# A nanobody against a YtkA-like domain-containing protein

A leucine stands out at this site on the target, a YtkA-like domain-containing protein from Bacillales. It is a greasy side chain on a surface made mostly of loops and rich in aspartate and glutamate. Every structure and binding outcome described here comes from computation, not measurement.

Target sequence: MKKMWLAVATTAVLVAGCSSNSAEPEVPEIVEVEIQTPTEVPLAPLTLEARVTQAGKELEDAHVQFEFWQSGLRDEGYMLDGEYQGDGIYQVKVEPEQDGIYYMFAHTTASGMHVMPKQEIKIGEPTMDEVIPEGPNDNNDMR

Starting nanobody: EVQLVESGGGVVQPGGSLRLSCVASRITVSTHVMAWYRQTPGNQRDWLATIVRSGDTKYADSVKGRFTVSRDNAKNTVYLQMNSLRPEDTALYYCRDWKHGYWGQGTLVTVSS

Predicted complex (target, then binder):
């Protein structure tokens, strides 16, 4: 009976292999999110767009939420689900109603990662002195 | 159409105080982002202060600590309390409904040096 757990102690099987295999690809396969929305547009309906890849592979099962707001007014902004368009591309349409400086996030959850690139968008011909400056927390995940 | 009427401007000595009022019609100030601006001759309007729907406020650095924006929802009115006034505060002061971009007519503040 006690000699059988010695055979289990030849669990060199257990000791050696298993932990090492869980260390394969130590380099995280980073989820990359590229905002493809133009940075300067006229005052018109606008498509927010981002491309999501991981190790060069386009991801079709990411969860992308676009946040869109006018400078200094993030609390008044929108959070909208992106729709997959193929080729790793997610989109949503917004309809800004005035010239201004706007910002967007592409809040992306994929493969257990959260990635949220930010972009400034000039819409129409805003008067820059009239633009409300960003708040101190407007780069944070939380609103 | 939305109408914003500013009042309370006047002539004051340096270090003095004024309270501006902005009475709104056809919008509700408590459900809109409201802002104060000022303009000197030959210049664009400069942003000064904002009050958002939650009641949170923001200020330009040039007025922080001296100016306070507030509202009275029962009177549908936004206020700008201006303290420690300086000659460079001399301007035409505007109220704005930020979501729709409406402007008031302005009220003149003169701080004599």
């Amino acid at each position: 009976m006690k000699k059988m757990w010695l055979a289990v102690a030849t669990t060199a099987v257990l000791v050696a292999g298993c932990s090492s295999n869980s260390a394969e690809p130590e380099v995280p396969e980073i989820v990359e999110v590229e905002i493809q929305t133009p940075t300067e547009v006229p005052l018109a309906p606008l498509t927010l767009e981002a491309r999501v890849t991981q190790a060069g592979k386009e991801l079709e099962d990411a969860h992308v939420q676009f946040e869109f707001w006018q400078s200094g007014l993030r609390d008044e902004g929108y959070m909208l689900d992106g729709e997959y368009q193929g080729d790793g591309i997610y989109q949503v349409k917004v309809e800004p109603e005035q010239d201004g400086i706007y910002y967007m996030f592409a809040h992306t959850t994929a493969s257990g990662m959260h990635v949220m690139p930010k972009q400034e968008i000039k819409i129409g011909e805003p008067t820059m002195d009239e633009v409300i400056p960003e708040g101190p927390n407007d780069n944070n995940d939380m609103r | 159409e939305v109408q914003l009427v500013e009042s309370g401007g006047g002539v004051v000595q340096p270090g003095g105080s004024l309270r501006l009022s902005c009475v709104a019609s056809r919008i509700t100030v408590s459900t809109h982002v409201m802002a104060w601006y000022r303009q000197t001759p030959g210049n664009q309007r400069d942003w000064l202060a904002t009050i958002v729907r939650s009641g949170d406020t923001k200020y330009a650095d040039s007025v922080k600590g001296r100016f306070t924006v507030s509202r009275d929802n029962a009177k549908n009115t936004v206020y700008l309390q201006m303290n420690s006034l300086r000659p460079e505060d001399t301007a035409l002061y505007y109220c704005r409904d930020w979501k729709h971009g409406y402007w008031g007519q302005g009220t003149l503040v003169t701080v004599s040096s």

Residues are numbered sequentially along each chain, not by an antibody scheme, which makes that leucine L73. Mutations are always in the binder, and each trial is built on and compared with the template, the best design so far. The starting nanobody cannot be placed reliably on the target.

## The binder's CDR3 and CDR2 loops

How does the R96I/K99M variant stack up against the starting template? Behind it, in predicted binding. Two positive CDR3 side chains become hydrophobic, which may be a poor trade against an acidic site. Neither design has a dependable pose, so contacts cannot explain the result.

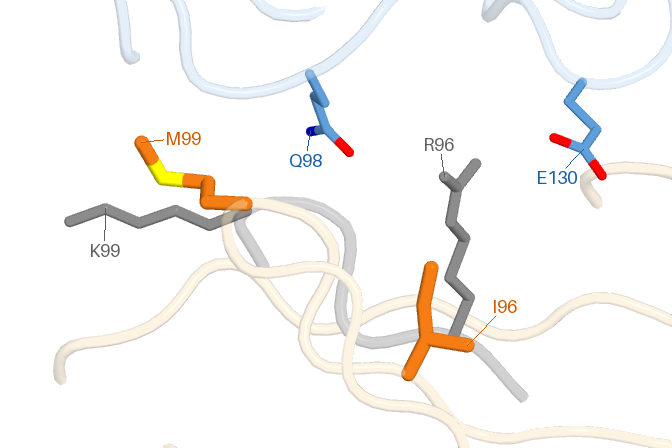
R96I/K99M near target Q98 and E130, with old side chains in gray, new ones in orange and target residues in blue. Each close-up shows one of several predicted models, with close polar atoms joined by dashes; only those that persist from model to model count as bonds in the text.

Will K58R/R96K let the binder engage the target more strongly? Yes, far more strongly by prediction, and the variant becomes the template. The binder now takes a defined pose, with R58 in CDR2 hydrogen bonding to the backbone of target G72 and P133. Arginine's broad guanidinium group can span backbone carbonyls more readily than lysine's amine. K96 in CDR3 makes no lasting contact, though neither mutation can be credited alone.

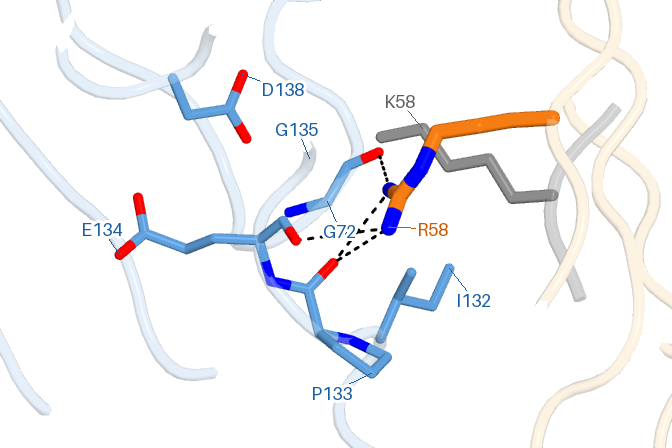
K58R beside target G72, P133, E134 and G135.

Suppose G101R is introduced: what happens to binding? It is predicted to improve, and the mutation is kept. Where glycine has no stable contact, arginine reaches from CDR3 to form a salt bridge with target E130. Elsewhere, binder R45 gains a backbone hydrogen bond to target D129, while binder R58 and W98 settle against target G135 and E130, respectively.

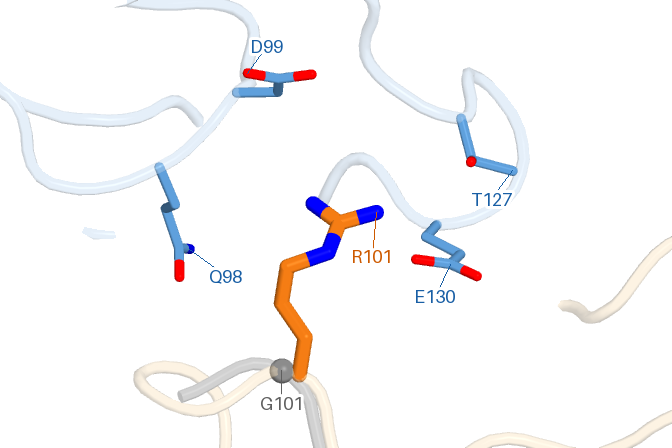
G101R with target Q98, D99, T127 and E130.

Following R58Q/H100Y, how does the binder compare with the template? It is expected to bind far worse. Template R58 bonds to the backbone of target G72, P133 and E134, whereas H100 in CDR3 only grazes target Q98. The variant has no reliable pose. Losing arginine seems the likelier cause, although the bulkier tyrosine may contribute.

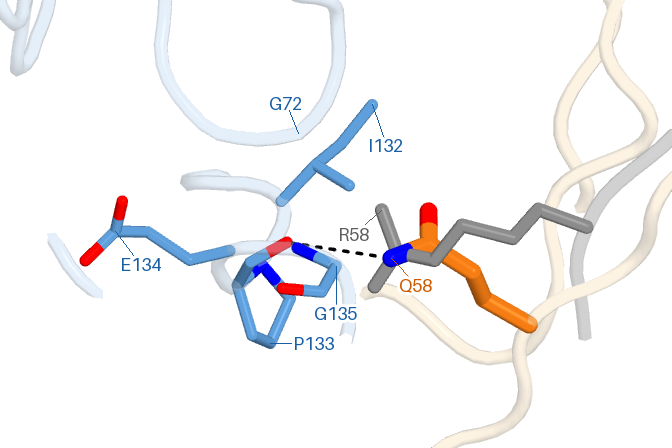
R58Q beside target G72 and the stretch from I132 to G135.

## Around target L73 and E76

Where does T50G/R53G stand against the template? Far behind it, in modelled binding. In the template's CDR2, R53 lies against target E76, holding it with a salt bridge and a backbone hydrogen bond, while T50 brushes target L73 and I132. Glycines remove both side chains and may loosen the loop, which could explain why no clear pose remains.

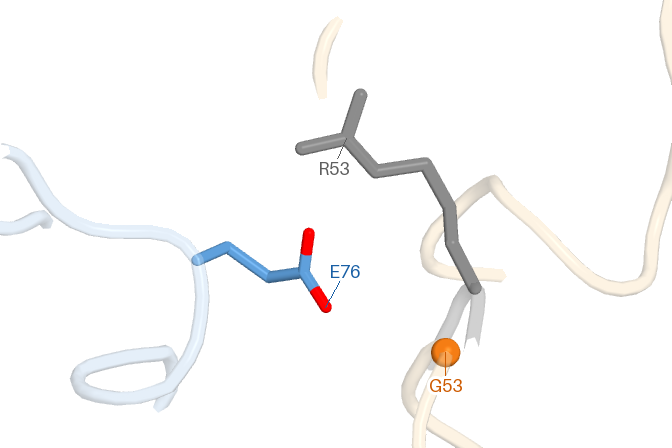
R53G next to target E76.

Does V33K/W98I give a stronger hold on the target? No, the predicted hold is much weaker. Binder W98 hydrogen bonds to target Q70 and rests against Q70, L73, E130 and I132. Isoleucine keeps L73, I132 and a backbone bond to target Q98, but has no polar group for Q70. In CDR1, K33 touches target L73 as well as valine's partner, E76, yet forms no salt bridge. Binder W103 gains a hydrogen bond, but binder R45 and R53 lose their backbone bonds.

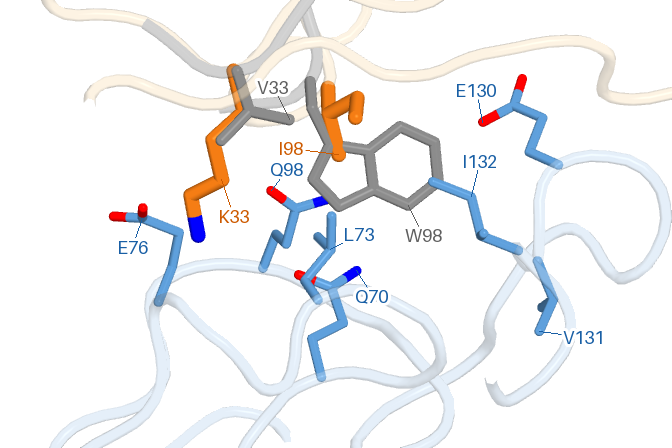
V33K/W98I among target Q70, L73, E76, E130 and I132.

What happens if the binder takes V33R/T50S? Binding probably weakens sharply, according to the prediction. Compact V33 fits against target E76, and T50 sits at the edge of target L73 and I132. The variant cannot be placed with confidence. Arginine complements E76 in charge, but may be too long for the space.

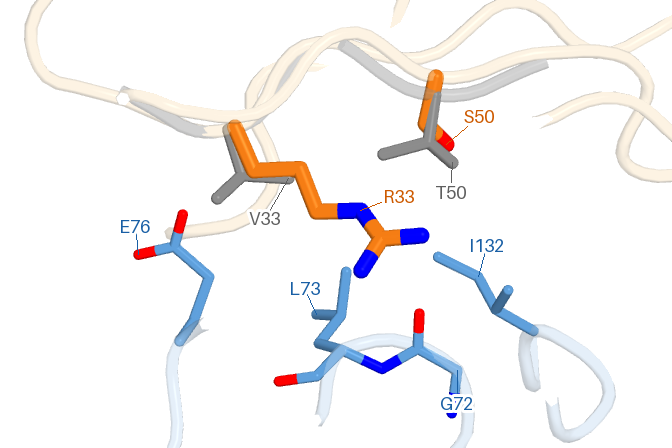
V33R/T50S laid onto the template's pose, near target L73, E76 and I132.

With V52I/W98H, how does the binder compare with the template? It is predicted to bind better, and both mutations carry forward. I52 in CDR2 leans on target E76 as valine does. H98 keeps the hydrogen bonds to target Q70 and Q98 and the packing with L73 and I132, but gives up E130. Binder K96 now packs against that glutamate and binder W103 hydrogen bonds to it, while R101 adds a salt bridge to target D99. The smaller ring may make room for its neighbors, though the two mutations are not tested separately.

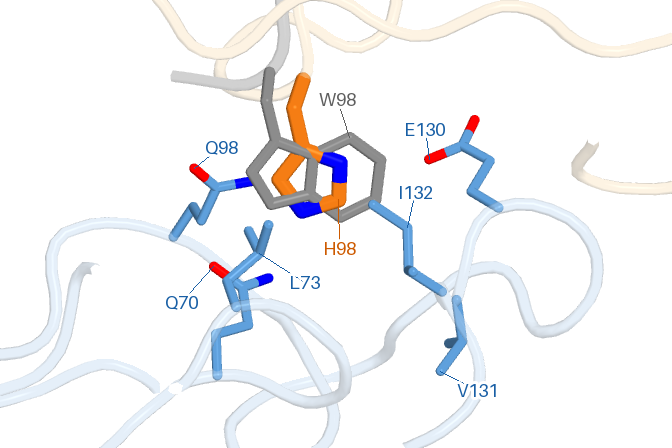
W98H among target Q70, L73, Q98, E130 and I132.

How does T50I/R53K measure up to this new template? Its computed binding falls behind. Locally little seems lost: K53 keeps arginine's interactions with target E76, and I50 rests on target I132. Farther off, binder R45 loses its backbone bond to target D129, R58 its bond to target E134, and R101 its bridge to target D99. This suggests a small shift of the whole binder.

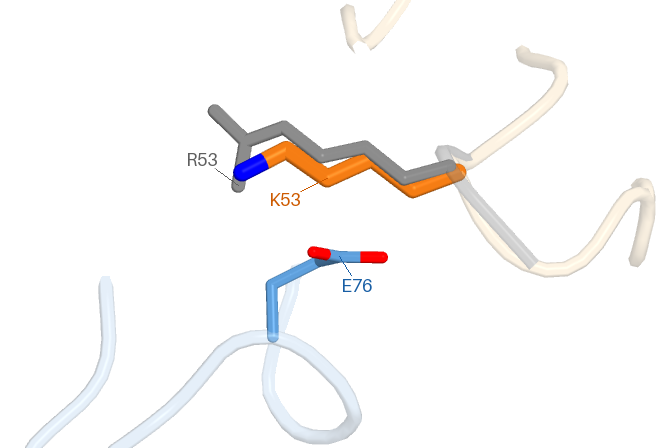
R53K next to target E76.

## Polar side chains in CDR3 and CDR2

Will H98K/R101I make the binder engage more strongly? No, far less strongly, the prediction says. The mutations remove the ring that meets target Q70, L73 and I132, along with the arginine that bridges target D99 and E130 and hydrogen bonds to T127. No trustworthy pose remains, and either loss could be responsible.

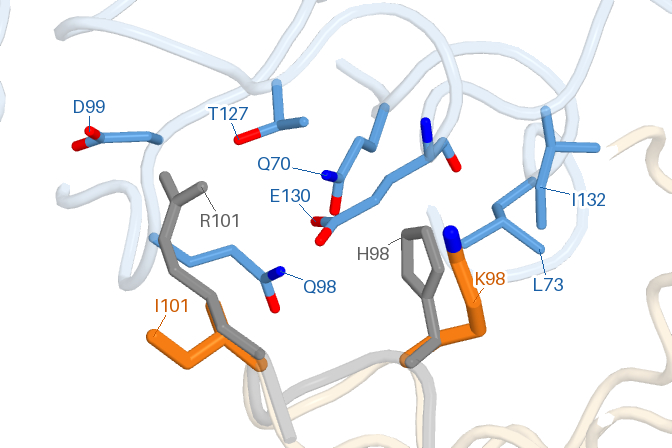
H98K/R101I laid onto the template's pose, near target Q70, L73, D99 and E130.

Suppose the binder carries R53N/R58V: what becomes of its binding? It is expected to drop steeply. Neutral asparagine cannot replace the salt bridge from R53 to target E76, and valine's side chain cannot donate the hydrogen bonds that R58 gives to target P133 and E134. With both CDR2 arginines gone, the variant finds no settled position.

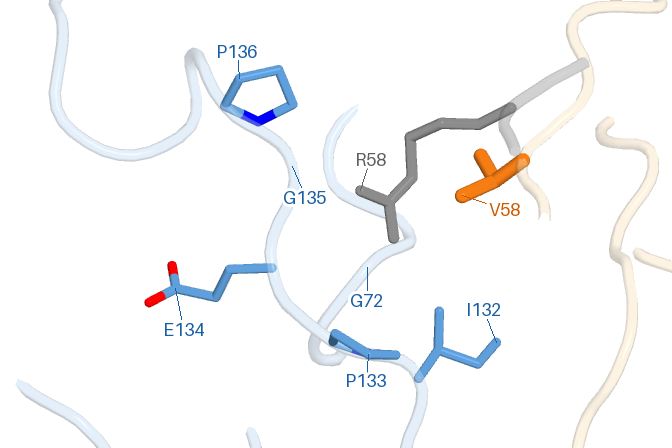
R58V beside target G72 and the stretch from I132 to P136.

After I52K, how does the binder compare with the template? Its predicted binding is far worse. Lysine leaves target E76, where isoleucine packs, and forms a salt bridge with target D75. Neighboring binder R53 loses both its packing and its backbone bond with E76. Because this mutation comes alone, it suggests that a new charge pair does not repay a disturbed fit at E76.

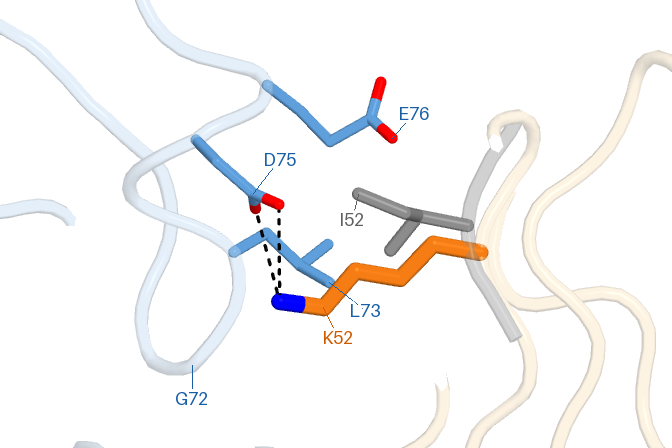
I52K with target G72, L73, D75 and E76.

How does T50N/R58Q fare against the template? It trails far behind in the prediction. Asparagine puts a more polar group near hydrophobic target L73 and I132. Glutamine can donate hydrogen bonds, but lacks the reach and charge that arginine brings to the backbone of target P133 and E134. The pose is too uncertain to show which matters more.

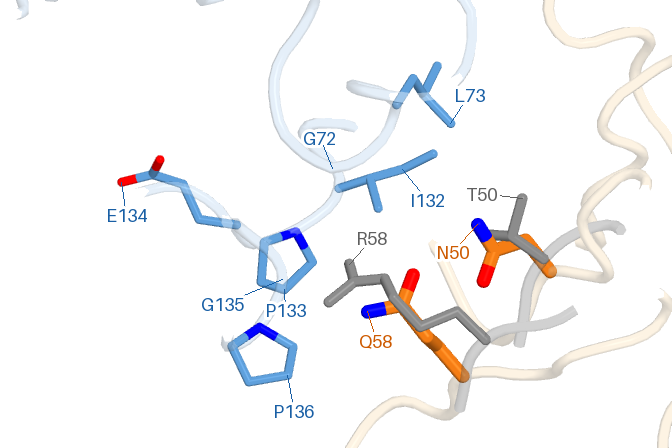
T50N/R58Q near target L73, I132, P133 and E134.

## Facing target Q70, E76 and P133

Can I52L/H98W strengthen the binder's grip? No, its modelled grip is much weaker. L52 lies against target D75 instead of E76, and the restored tryptophan touches target Q70 without hydrogen bonding to it. Binder R45 gains a salt bridge to target E130 but loses its backbone bond to target D129, which now has the like charge of binder D46 nearby. An earlier template accommodates W98 alongside V52, so suspicion falls on the leucine, which branches farther from the backbone than valine or isoleucine.

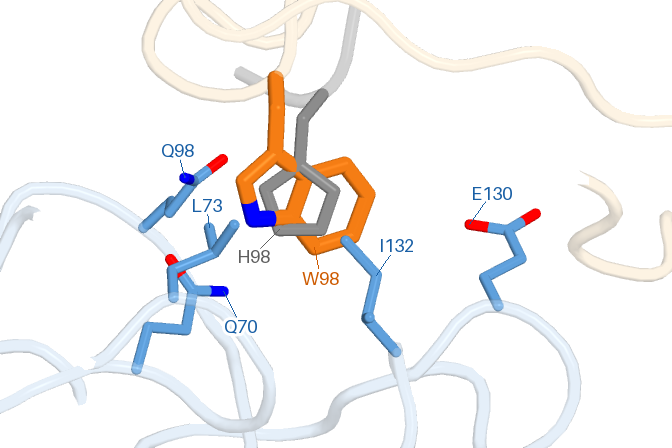
H98W among target Q70, L73, Q98, E130 and I132.

If S54N/R58S goes into CDR2, what happens to binding? A large loss is predicted. Neither new side chain keeps a steady contact with the target. S54 only skims target E76, so the greater cost probably lies at position 58, where serine is too short to reach the target backbone from P133 to G135.

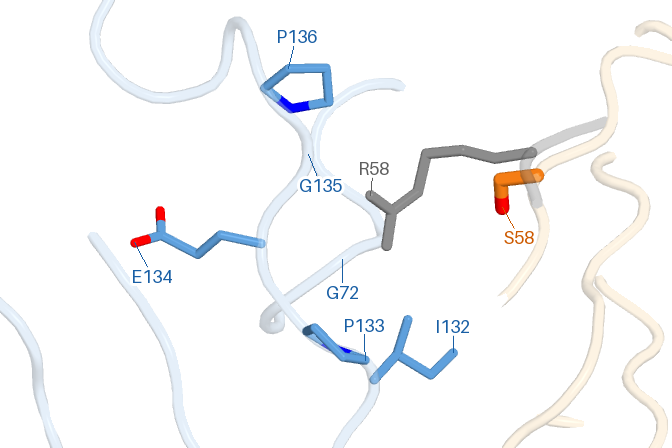
R58S beside target G72, P133, E134 and G135.

Following V33R, how does the binder compare with the template? It is computed to bind far worse. Valine nestles against target L73 and E76, and with arginine the binder has no convincing pose. This mutation is therefore damaging even without T50S, probably because the position lacks room for a long, charged side chain.

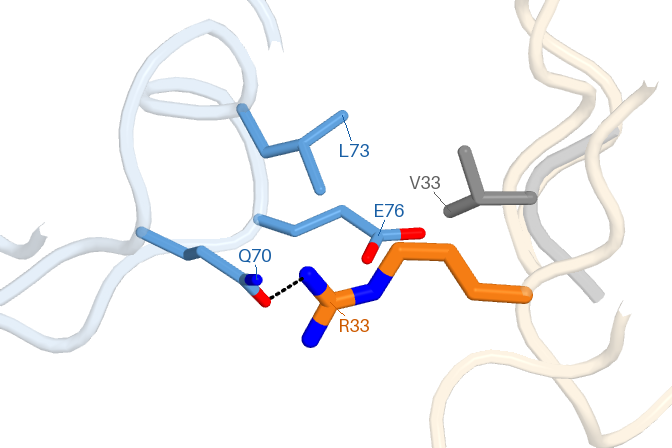
V33R with target Q70, L73 and E76.

## The CDR2 edge near target D75

How does D56T/R58K stack up against the template? Behind it, by prediction. Threonine removes the negative charge that binder D56 holds close to target D75, which in principle should help. However, K58 loses arginine's backbone hydrogen bonds and makes only glancing contact with target G72, R74, D75 and D138. Any relief of repulsion appears to be outweighed.

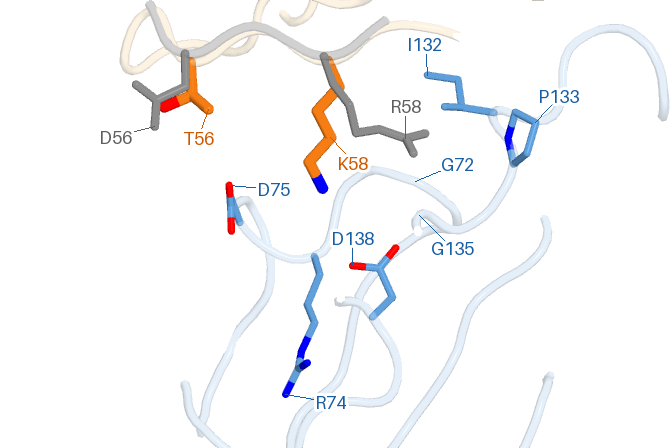
D56T/R58K near target G72, R74, D75, P133 and D138.

Will D56E/R58Q let the binder engage more strongly? No, it is expected to engage far less strongly. Glutamate retains the negative charge that sits near target D75 in the template, and glutamine replaces the arginine bonded to target P133 and E134. Like the other variants with Q58, this one has no reliable pose.

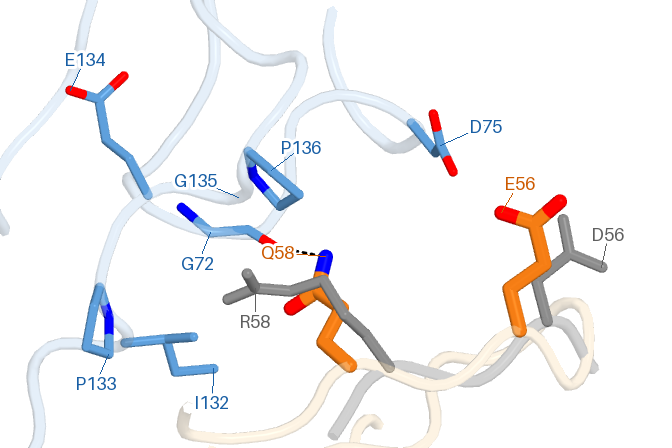
D56E/R58Q near target G72, D75, P133 and E134.

## The whole interface

The best design is the template produced by V52I/W98H, carrying V52I/K58R/R96K/W98H/G101R in all. Its predicted binding is far better than that of the starting nanobody, and its interface is modelled with moderate confidence.

Final sequence: EVQLVESGGGVVQPGGSLRLSCVASRITVSTHVMAWYRQTPGNQRDWLATIIRSGDTRYADSVKGRFTVSRDNAKNTVYLQMNSLRPEDTALYYCKDHKHRYWGQGTLVTVSS

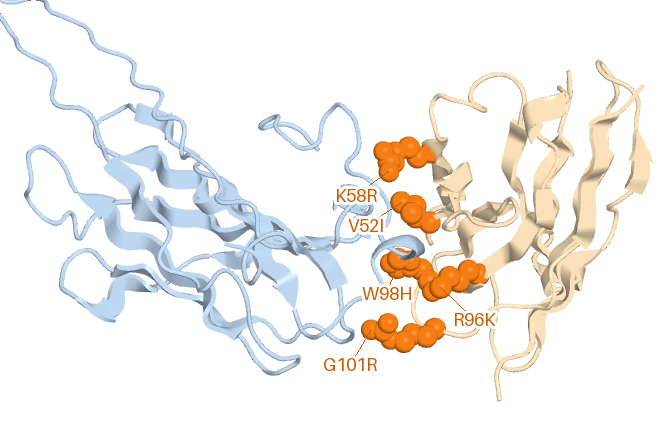
The final complex, with the target in pale blue, the binder in pale orange and side chains that differ from the start as orange spheres.

The predictions favor positive charge on the binder where it has a well-placed partner. R101, the only gain traced to a single mutation, pairs with target D99 and E130. R53 pairs with target E76, and R58 bonds to the backbone of target P133 and E134. Every variant that replaces R58 falls behind, even with lysine, although each also carries a second mutation.

Near target L73 and E76, shape appears to matter more than charge. The predictions favor compact valine at binder position 33, a beta-branched hydrophobic residue such as isoleucine at 52, and a ring at 98 that can hydrogen bond to target Q70, as histidine does. Unmutated binder residues complete the interface: K99 pairs with target E97, and framework Y37, Q44, R45, W47 and W103 line the target from D129 to P133.

The predictions disfavor long positive side chains at 33 or 52, leucine at 52, and stripping the arginines from 53, 58 or 101. Variants that replace T50 or remove the ring at 98 also lose, always in combination with another mutation. Even on this acidic surface, added positive charge is favored only where it preserves the surrounding fit.